# Nanobody variants against thioredoxin

Target, thioredoxin: MEISKHIYLATTEGCEACRIMERILKQVQRDNVYTFSIQVRDYKLLPEFIRVDLVLTDFPTLIFLENNVIKYNVTGTMSAKKLQEIIKDLHFN

Starting nanobody, numbered sequentially like the target: QVQLVETGGGLVQAGGSLRLSCAASGNISSIKNMGWFRQAPGKQRELVAAISSSGITNYADSVKGRFTISRDNTKGSVYLQMNSLKPEDTAVYYCAATPGNGRVSLINYWGRGTQVTVSS

Predicted starting complex, target first:
């Protein structure tokens, strides 16, 4: 089964909120490992197609991809419950 | 719909300065992030600087300390002050604006670009 859905967590150096959001994201993944992948990346190391099109100002930023198309993005931290709501709304579960 | 128009490009000697301006028109209240990308011949387009509606900035490492982005939310304008220019800064510079976060697809509005040429 090919994984077509990916969540990137764009980070930057020295970002405490990024560490918090990474922990939350990985906890939520345990419930959804077969429907999406998680990619935690310094923003300078994001795939080219994201870097050339996305105006990134704030970190952390979650970027939701399906078949290399950006479906949604959001900045800042959030609760696991809110993250699960977004995952359900995008049909990433 | 938003239209973006860049001005301020040109030819300058190394060590010099330029100020780029980008004016947005149309539904400017929908814009969350604005920024500048550049593309040199044979290279991929890269983010140079970005600024949010609340004034949070992000700069490429290669321009930190030399370039300053600023924004006038009322006018829908974004500016790039480029100091201590190097030949490596030679590129077409594009203004970009991103509509607010949400469930909609992210489609940037793009300007047509303005050439910056830095001679040694």
């Amino acid at each position: 089964m090919e994984i077509s859905k990916h969540i990137y967590l764009a980070t930057t150096e020295g970002c405490e909120a990024c560490r918090i959001m990474e922990r939350i994201l990985k906890q939520v993944q345990r419930d959804n490992v077969y429907t999406f992948s998680i990619q935690v990346r310094d923003y300078k190391l994001l795939p080219e197609f994201i870097r050339v099109d996305l105006v990134l100002t704030d970190f952390p930023t979650l970027i939701f991809l399906e078949n290399n198309v950006i479906k949604y993005n959001v900045t800042g931290t959030m609760s696991a419950k809110k993250l699960q709501e977004i995952i359900k709304d995008l049909h990433f579960n | 719909q938003v239209q973006l128009v860049e001005t301020g490009g040109g030819l300058v000697q190394a060590g010099g300065s330029l100020r780029l301006s980008c004016a947005a028109s149309g539904n400017i209240s929908s814009i969350k992030n604005m920024g500048w990308f550049r593309q040199a011949p044979g290279k991929q387009r890269e983010l140079v600087a970005a600024i949010s509606s609340s004034g949070i900035t992000n700069y490429a490492d290669s321009v930190k300390g030399r370039f300053t982005i600023s924004r006038d939310n009322t006018k829908g304008s974004v500016y790039l002050q480029m100091n201590s220019l190097k030949p490596e800064d030679t590129a077409v510079y594009y203004c970009a604006a991103t509509p607010g976060n949400g469930r909609v697809s992210l489609i940037n509005y793009w300007g047509r670009g303005t050439q910056v040429t830095v001679s040694s």

All structures and outcomes here are computed predictions, not measurements of binding.

## Leucine in place of Ile51, glycine in place of Ser52, aspartate in place of Gly102

This variant was expected to be a weaker binder than the starting design, which remained the running best. In CDR2, Ser52 had rested against target Thr57 and Ile51 had grazed it, while Gly102 in CDR3 had brushed target Tyr72. Glycine may have removed useful packing, but the variant could not be placed reliably on the target.

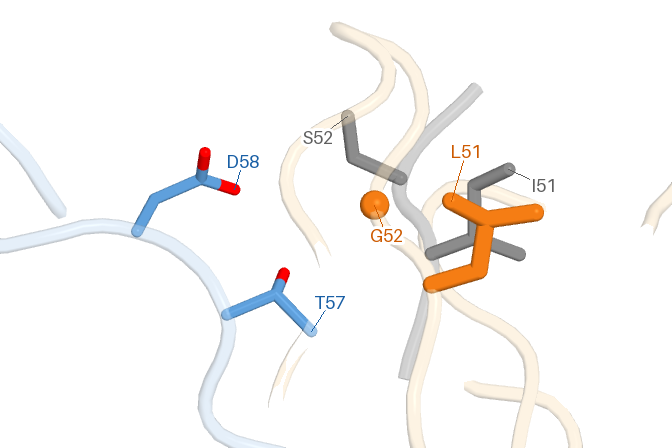
Leucine 51 and glycine 52 near target Thr57 and Asp58, with old side chains gray, new ones orange and target residues blue. In every panel, a dashed line is a polar contact in that particular model; the text goes by what most predictions agree on, which may be fewer bonds.

## Tyrosine in place of Arg103, serine in place of Val104

These CDR3 mutations gave a variant expected to be a stronger binder, and it became the running best. Arg103 had formed a salt bridge with target Asp89. Tyrosine hydrogen-bonded to that residue instead and packed against it, Tyr72 and Leu90. Ser104 remained peripheral, and binder Ile107 gained packing on target Ile70. The added nonpolar contact plausibly outweighed the lost charge pair, although neither mutation was tested alone.

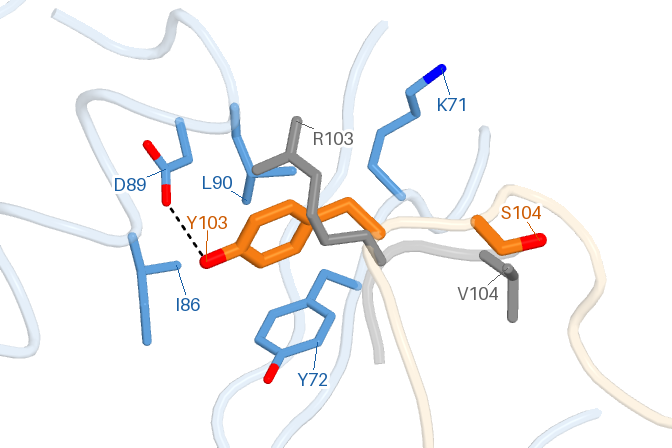
Tyrosine 103 and serine 104 with target Lys71, Tyr72, Asp89 and Leu90.

## Tryptophan in place of Met34, phenylalanine in place of Ile107

A much weaker binder was expected, and neither mutation was kept. Met34 in CDR1 had only skimmed target Val55, whereas Ile107 in CDR3 had packed against target Asp53 and Ile70. No dependable complex emerged, so crowding by either aromatic ring was only a possibility.

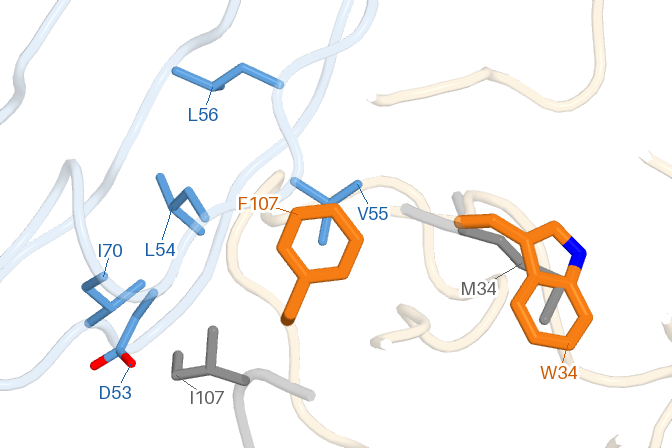
Tryptophan 34 and phenylalanine 107 overlaid on the earlier pose, with target Asp53, Val55 and Ile70.

## Alanine in place of Ser52, isoleucine in place of Asn58

This CDR2 pair was expected to make a far weaker binder and was dropped. Both original residues had packed against target Thr57, and Asn58 had also hydrogen-bonded to the backbone of target Leu56. Isoleucine cannot supply that side-chain bond, but with the variant's placement uncertain, the cause was unresolved.

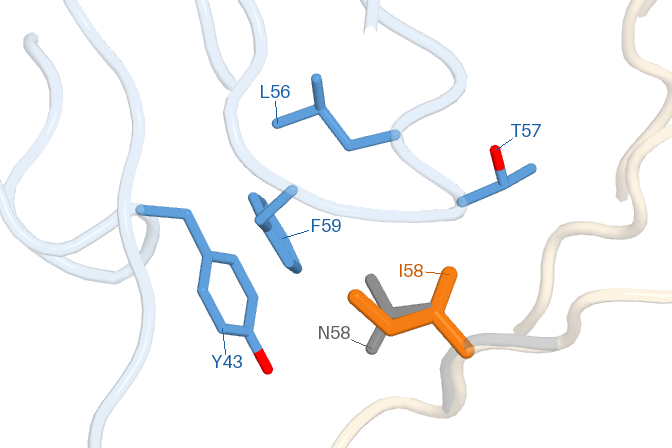
Isoleucine 58 overlaid on the earlier pose, with target Tyr43, Leu56, Thr57 and Phe59.

## Leucine in place of Tyr103, valine in place of Ser104

The variant was expected to be a weaker binder, leaving the running best unchanged. Valine restored the starting residue at a marginal CDR3 contact, while leucine removed the ring that met target Tyr72 and Leu90 and the hydroxyl available to Asp89. Whether leucine made substitute contacts could not be established.

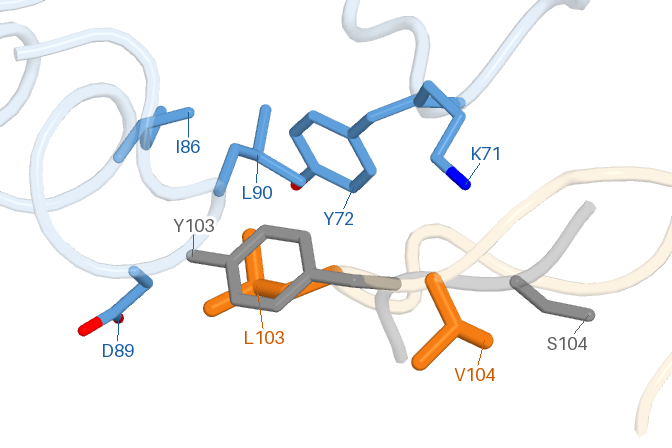
Leucine 103 and valine 104 with target Lys71, Tyr72, Asp89 and Leu90.

## Glutamate in place of Gly35, aspartate in place of Tyr103, tyrosine in place of Ile107

Together these were expected to yield a much weaker binder, and none was retained. Glutamate introduced charge where Gly35 of CDR1 had grazed the hydrophobic target Val55. Aspartate risked repulsion from target Asp89, and tyrosine enlarged the residue facing target Ile70. Any could have contributed, and no trustworthy binding geometry was found.

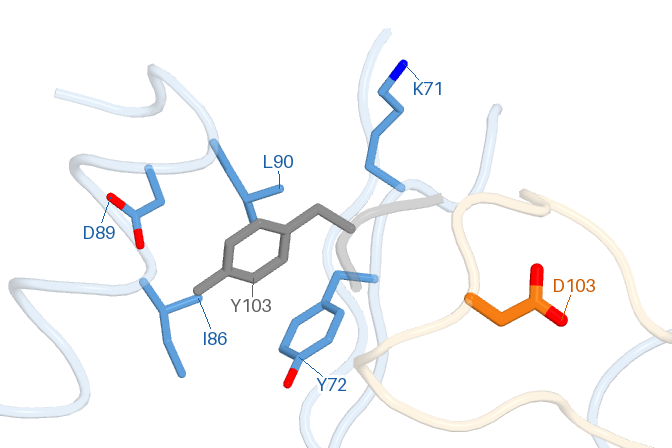
Aspartate 103 overlaid on the earlier pose, with target Tyr72, Asp89 and Leu90.

## Leucine in place of Asn58, tryptophan in place of Ser105, leucine in place of Ile107

The resulting nanobody was expected to be a far weaker binder and was set aside. The mutations removed Asn58's bond to the target Leu56 backbone, added bulk where Ser105 had brushed target Val69 and Ile70, and reshaped the side chain against target Asp53 and Ile70. The complex was too uncertain to separate these effects.

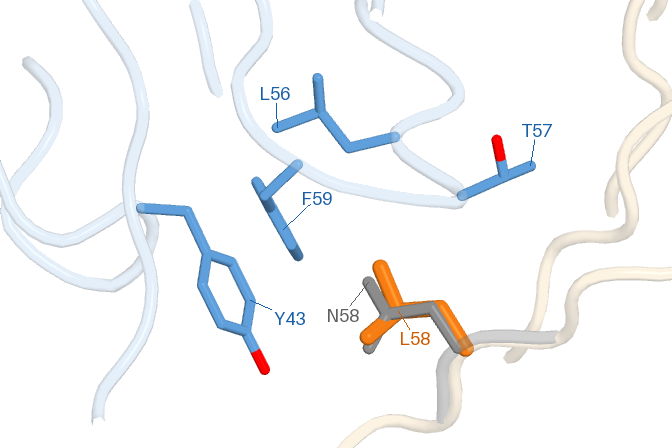
Leucine 58 overlaid on the earlier pose, with target Tyr43, Leu56, Thr57 and Phe59.

## Leucine in place of Tyr103, proline in place of Ser104

A weaker binder was expected, so the running best stood. Tyrosine's contacts with target Tyr72, Asp89 and Leu90 were again disturbed, and proline would restrict the CDR3 backbone. Both leucine 103 variants lacked a reliable placement, which suggested a poor fit for leucine, although each also altered position 104.

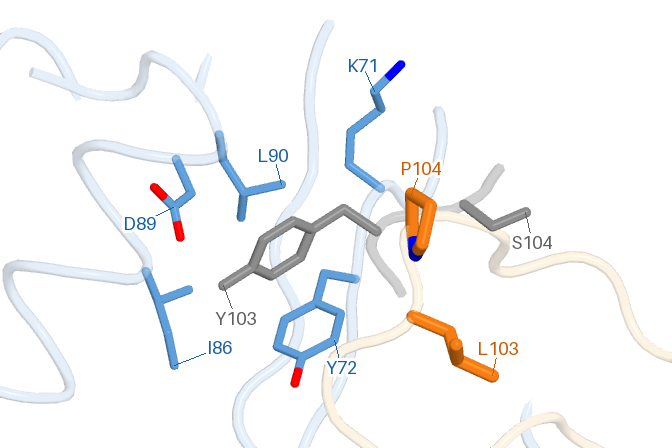
Leucine 103 and proline 104 overlaid on the earlier pose, with target Lys71, Tyr72, Asp89 and Leu90.

## Tryptophan in place of Ser104, phenylalanine in place of Ile107

With these two CDR3 rings, the variant was expected to be a much weaker binder and was discarded. Ser104 had lain at the fringe of target Ile70 and Lys71, and Ile107 had packed against target Asp53 and Ile70. The extra bulk may have displaced the loop, though no convincing complex was available to show it.

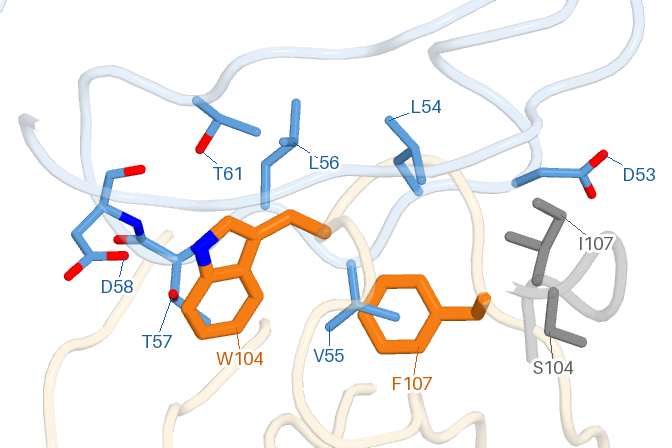
Tryptophan 104 and phenylalanine 107 overlaid on the earlier pose, with target Asp53, Leu54, Val55 and Leu56.

## Aspartate in place of Met34

This single CDR1 mutation was expected to give a stronger binder and was carried forward. Like methionine, aspartate made only glancing contact with target Val55, and binder Ile107 lost its packing on target Asp53. The contacts did not explain the gain.

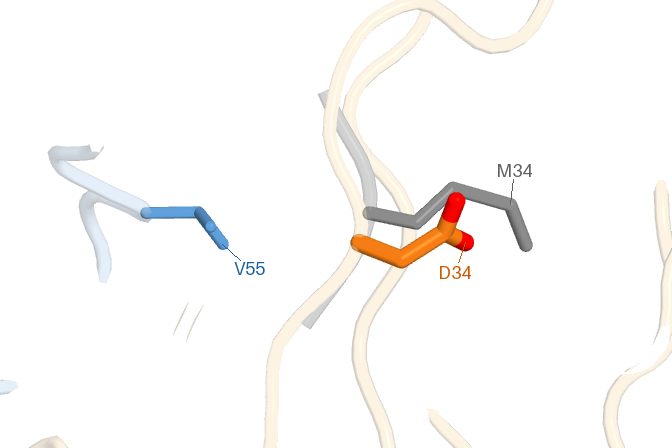
Aspartate 34 beside target Val55.

## Aspartate in place of Thr57, leucine in place of Asn58

Expected to be a stronger binder, this CDR2 variant became the running best. Binder position 57 only grazed target Thr57, before and after. Asn58 had hydrogen-bonded to target Tyr43 and the Leu56 backbone, whereas leucine packed against target Leu56, Thr57 and Phe59. A nonpolar side chain plausibly suited this largely hydrophobic patch. Leucine's earlier poor showing may therefore have reflected its companion mutations or the different background.

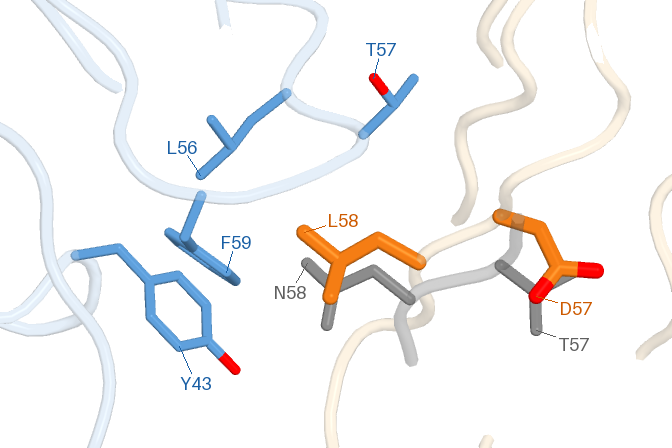
Aspartate 57 and leucine 58 with target Tyr43, Leu56, Thr57 and Phe59.

## Leucine in place of Asp34, histidine in place of Asn108

This combination was expected to be a far weaker binder and was not kept. Asp34 had scarcely met target Val55, but Asn108 in CDR3 had hydrogen-bonded to the backbone of target Asp53. Histidine's larger ring may have been unable to reproduce that bond, although the variant's position on the target was unresolved.

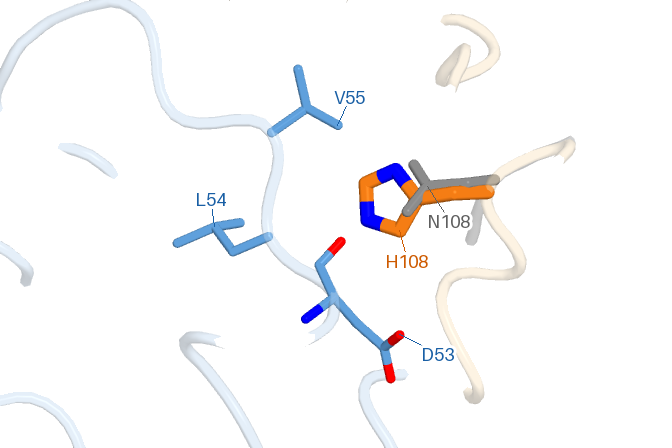
Histidine 108 overlaid on the earlier pose, with target Asp53, Leu54 and Val55.

## Isoleucine in place of Asn101, leucine in place of Ser104

A much weaker binder was expected, and both CDR3 mutations were dropped. Asn101 had made no consistent target contact, and Ser104 only slight ones with target Ile70 and Lys71. These sparse contacts did not explain the loss, and the variant had no reliable placement.

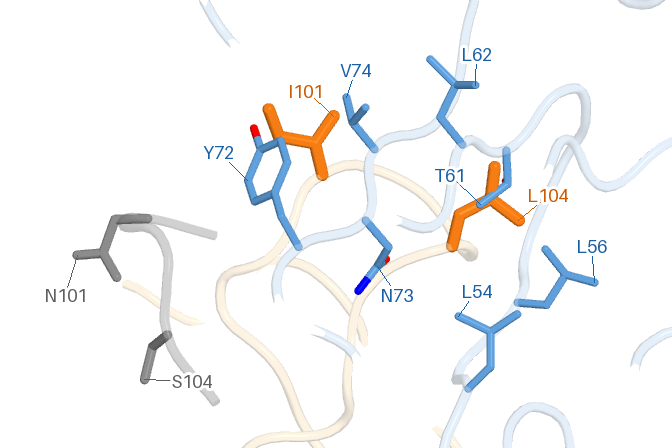
Isoleucine 101 and leucine 104 overlaid on the earlier pose, with target Leu54, Leu56, Tyr72 and Val74.

## Serine in place of Asp57, glutamine in place of Thr98, threonine in place of Tyr103

The variant was expected to be a stronger binder and took over as the running best. Ser57 stayed marginal. In CDR3, the longer Gln98 packed against target Val55, which threonine had only brushed, while Thr103 kept contact with target Leu90 but gave up Tyr72 and Asp89. In CDR1, Lys32 gained a hydrogen bond to target Asn73, and Asn33 one to target Thr57. These gains may have offset the lost contacts, but no single mutation could be credited.

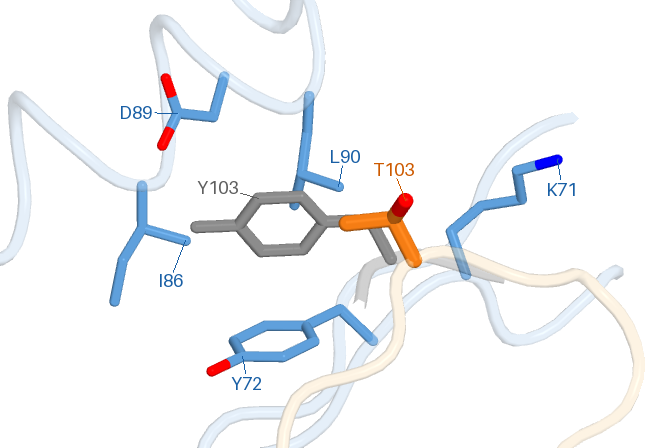
Threonine 103 with target Tyr72, Asp89 and Leu90.

## Glycine in place of Asp34, glutamine in place of Ile107

This pair was expected to produce a far weaker binder, and the running best was retained. Glycine could loosen CDR1 near target Val55, while glutamine put a polar amide where Ile107 had packed against target Asp53 and Ile70. The new contacts were uncertain, leaving either explanation open.

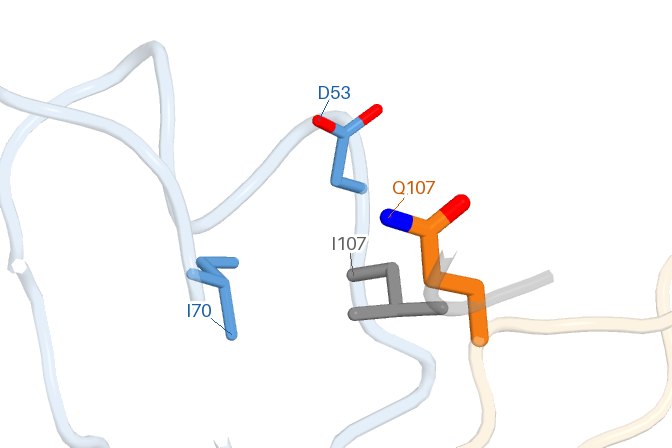
Glutamine 107 with target Asp53 and Ile70.

## Lysine in place of Asn33, tryptophan in place of Gly102

The variant was expected to be a much weaker binder and was not adopted. Asn33 had packed against target Val55 and Thr57, hydrogen-bonding to the former's backbone and to the latter. Lysine may have been too long for that arrangement, or tryptophan too bulky where Gly102 had skirted target Lys71 and Tyr72. No credible complex distinguished the two.

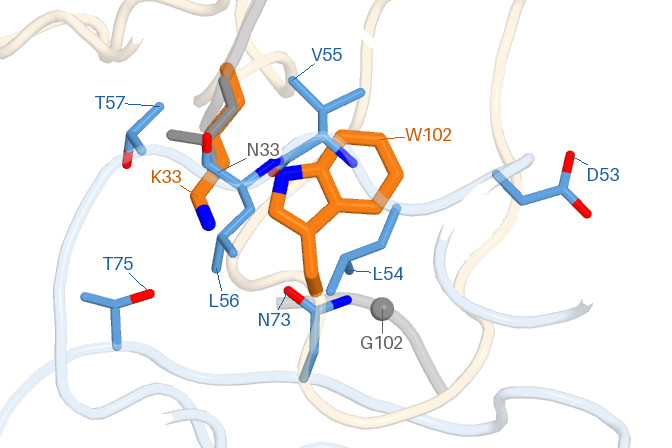
Lysine 33 and tryptophan 102 overlaid on the earlier pose, with target Val55, Thr57 and Asn73.

## The final design and the target's preferences

The overall best carried Asp34, Ser57, Leu58, Gln98, Thr103 and Ser104. Its interface was predicted with confidence, and it was expected to be a far stronger binder than the starting design.

Final sequence: QVQLVETGGGLVQAGGSLRLSCAASGNISSIKNDGWFRQAPGKQRELVAAISSSGISLYADSVKGRFTISRDNTKGSVYLQMNSLKPEDTAVYYCAAQPGNGTSSLINYWGRGTQVTVSS

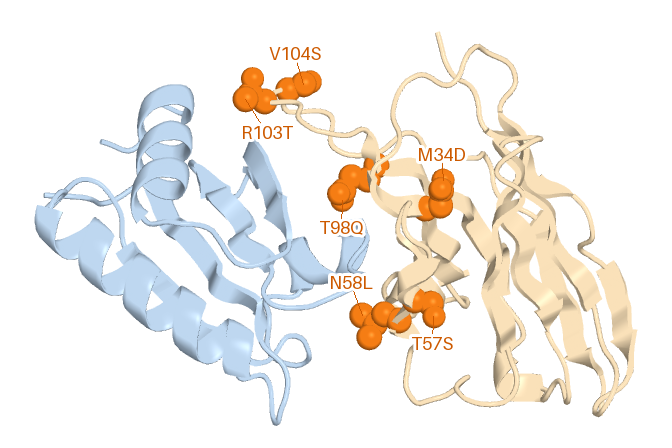
The final complex, with the target pale blue, the binder pale orange and side chains differing from the start as orange spheres.

The predictions favored a binder that covered target Val52 through Phe59 with both packing and hydrogen bonds. Binder Phe37 and Gln98 packed against target Val55, and the nonpolar Leu58 against target Tyr43, Leu56, Thr57 and Phe59. Short amides at binder positions 33 and 108 bonded to the backbone of target Val55 and Asp53, and binder Lys32 bonded to target Asn73. In the unmutated framework, Arg45 and Asp61 supplied complementary charges for target Asp53 and Lys44.

The predictions also favored isoleucine at binder position 107, against target Asp53 and Ile70. Every variant replacing it was expected to be a far weaker binder, although each carried other mutations. Tyrosine or threonine at 103 could meet target Leu90, with no need for a salt bridge to Asp89, and aspartate was preferred at 34 for unexplained reasons. The changes to avoid, all judged in combination, were replacing Asn33, Ser52, Ile107 or Asn108, and adding bulky hydrophobic side chains at the peripheral CDR3 positions 101, 102, 104 and 105.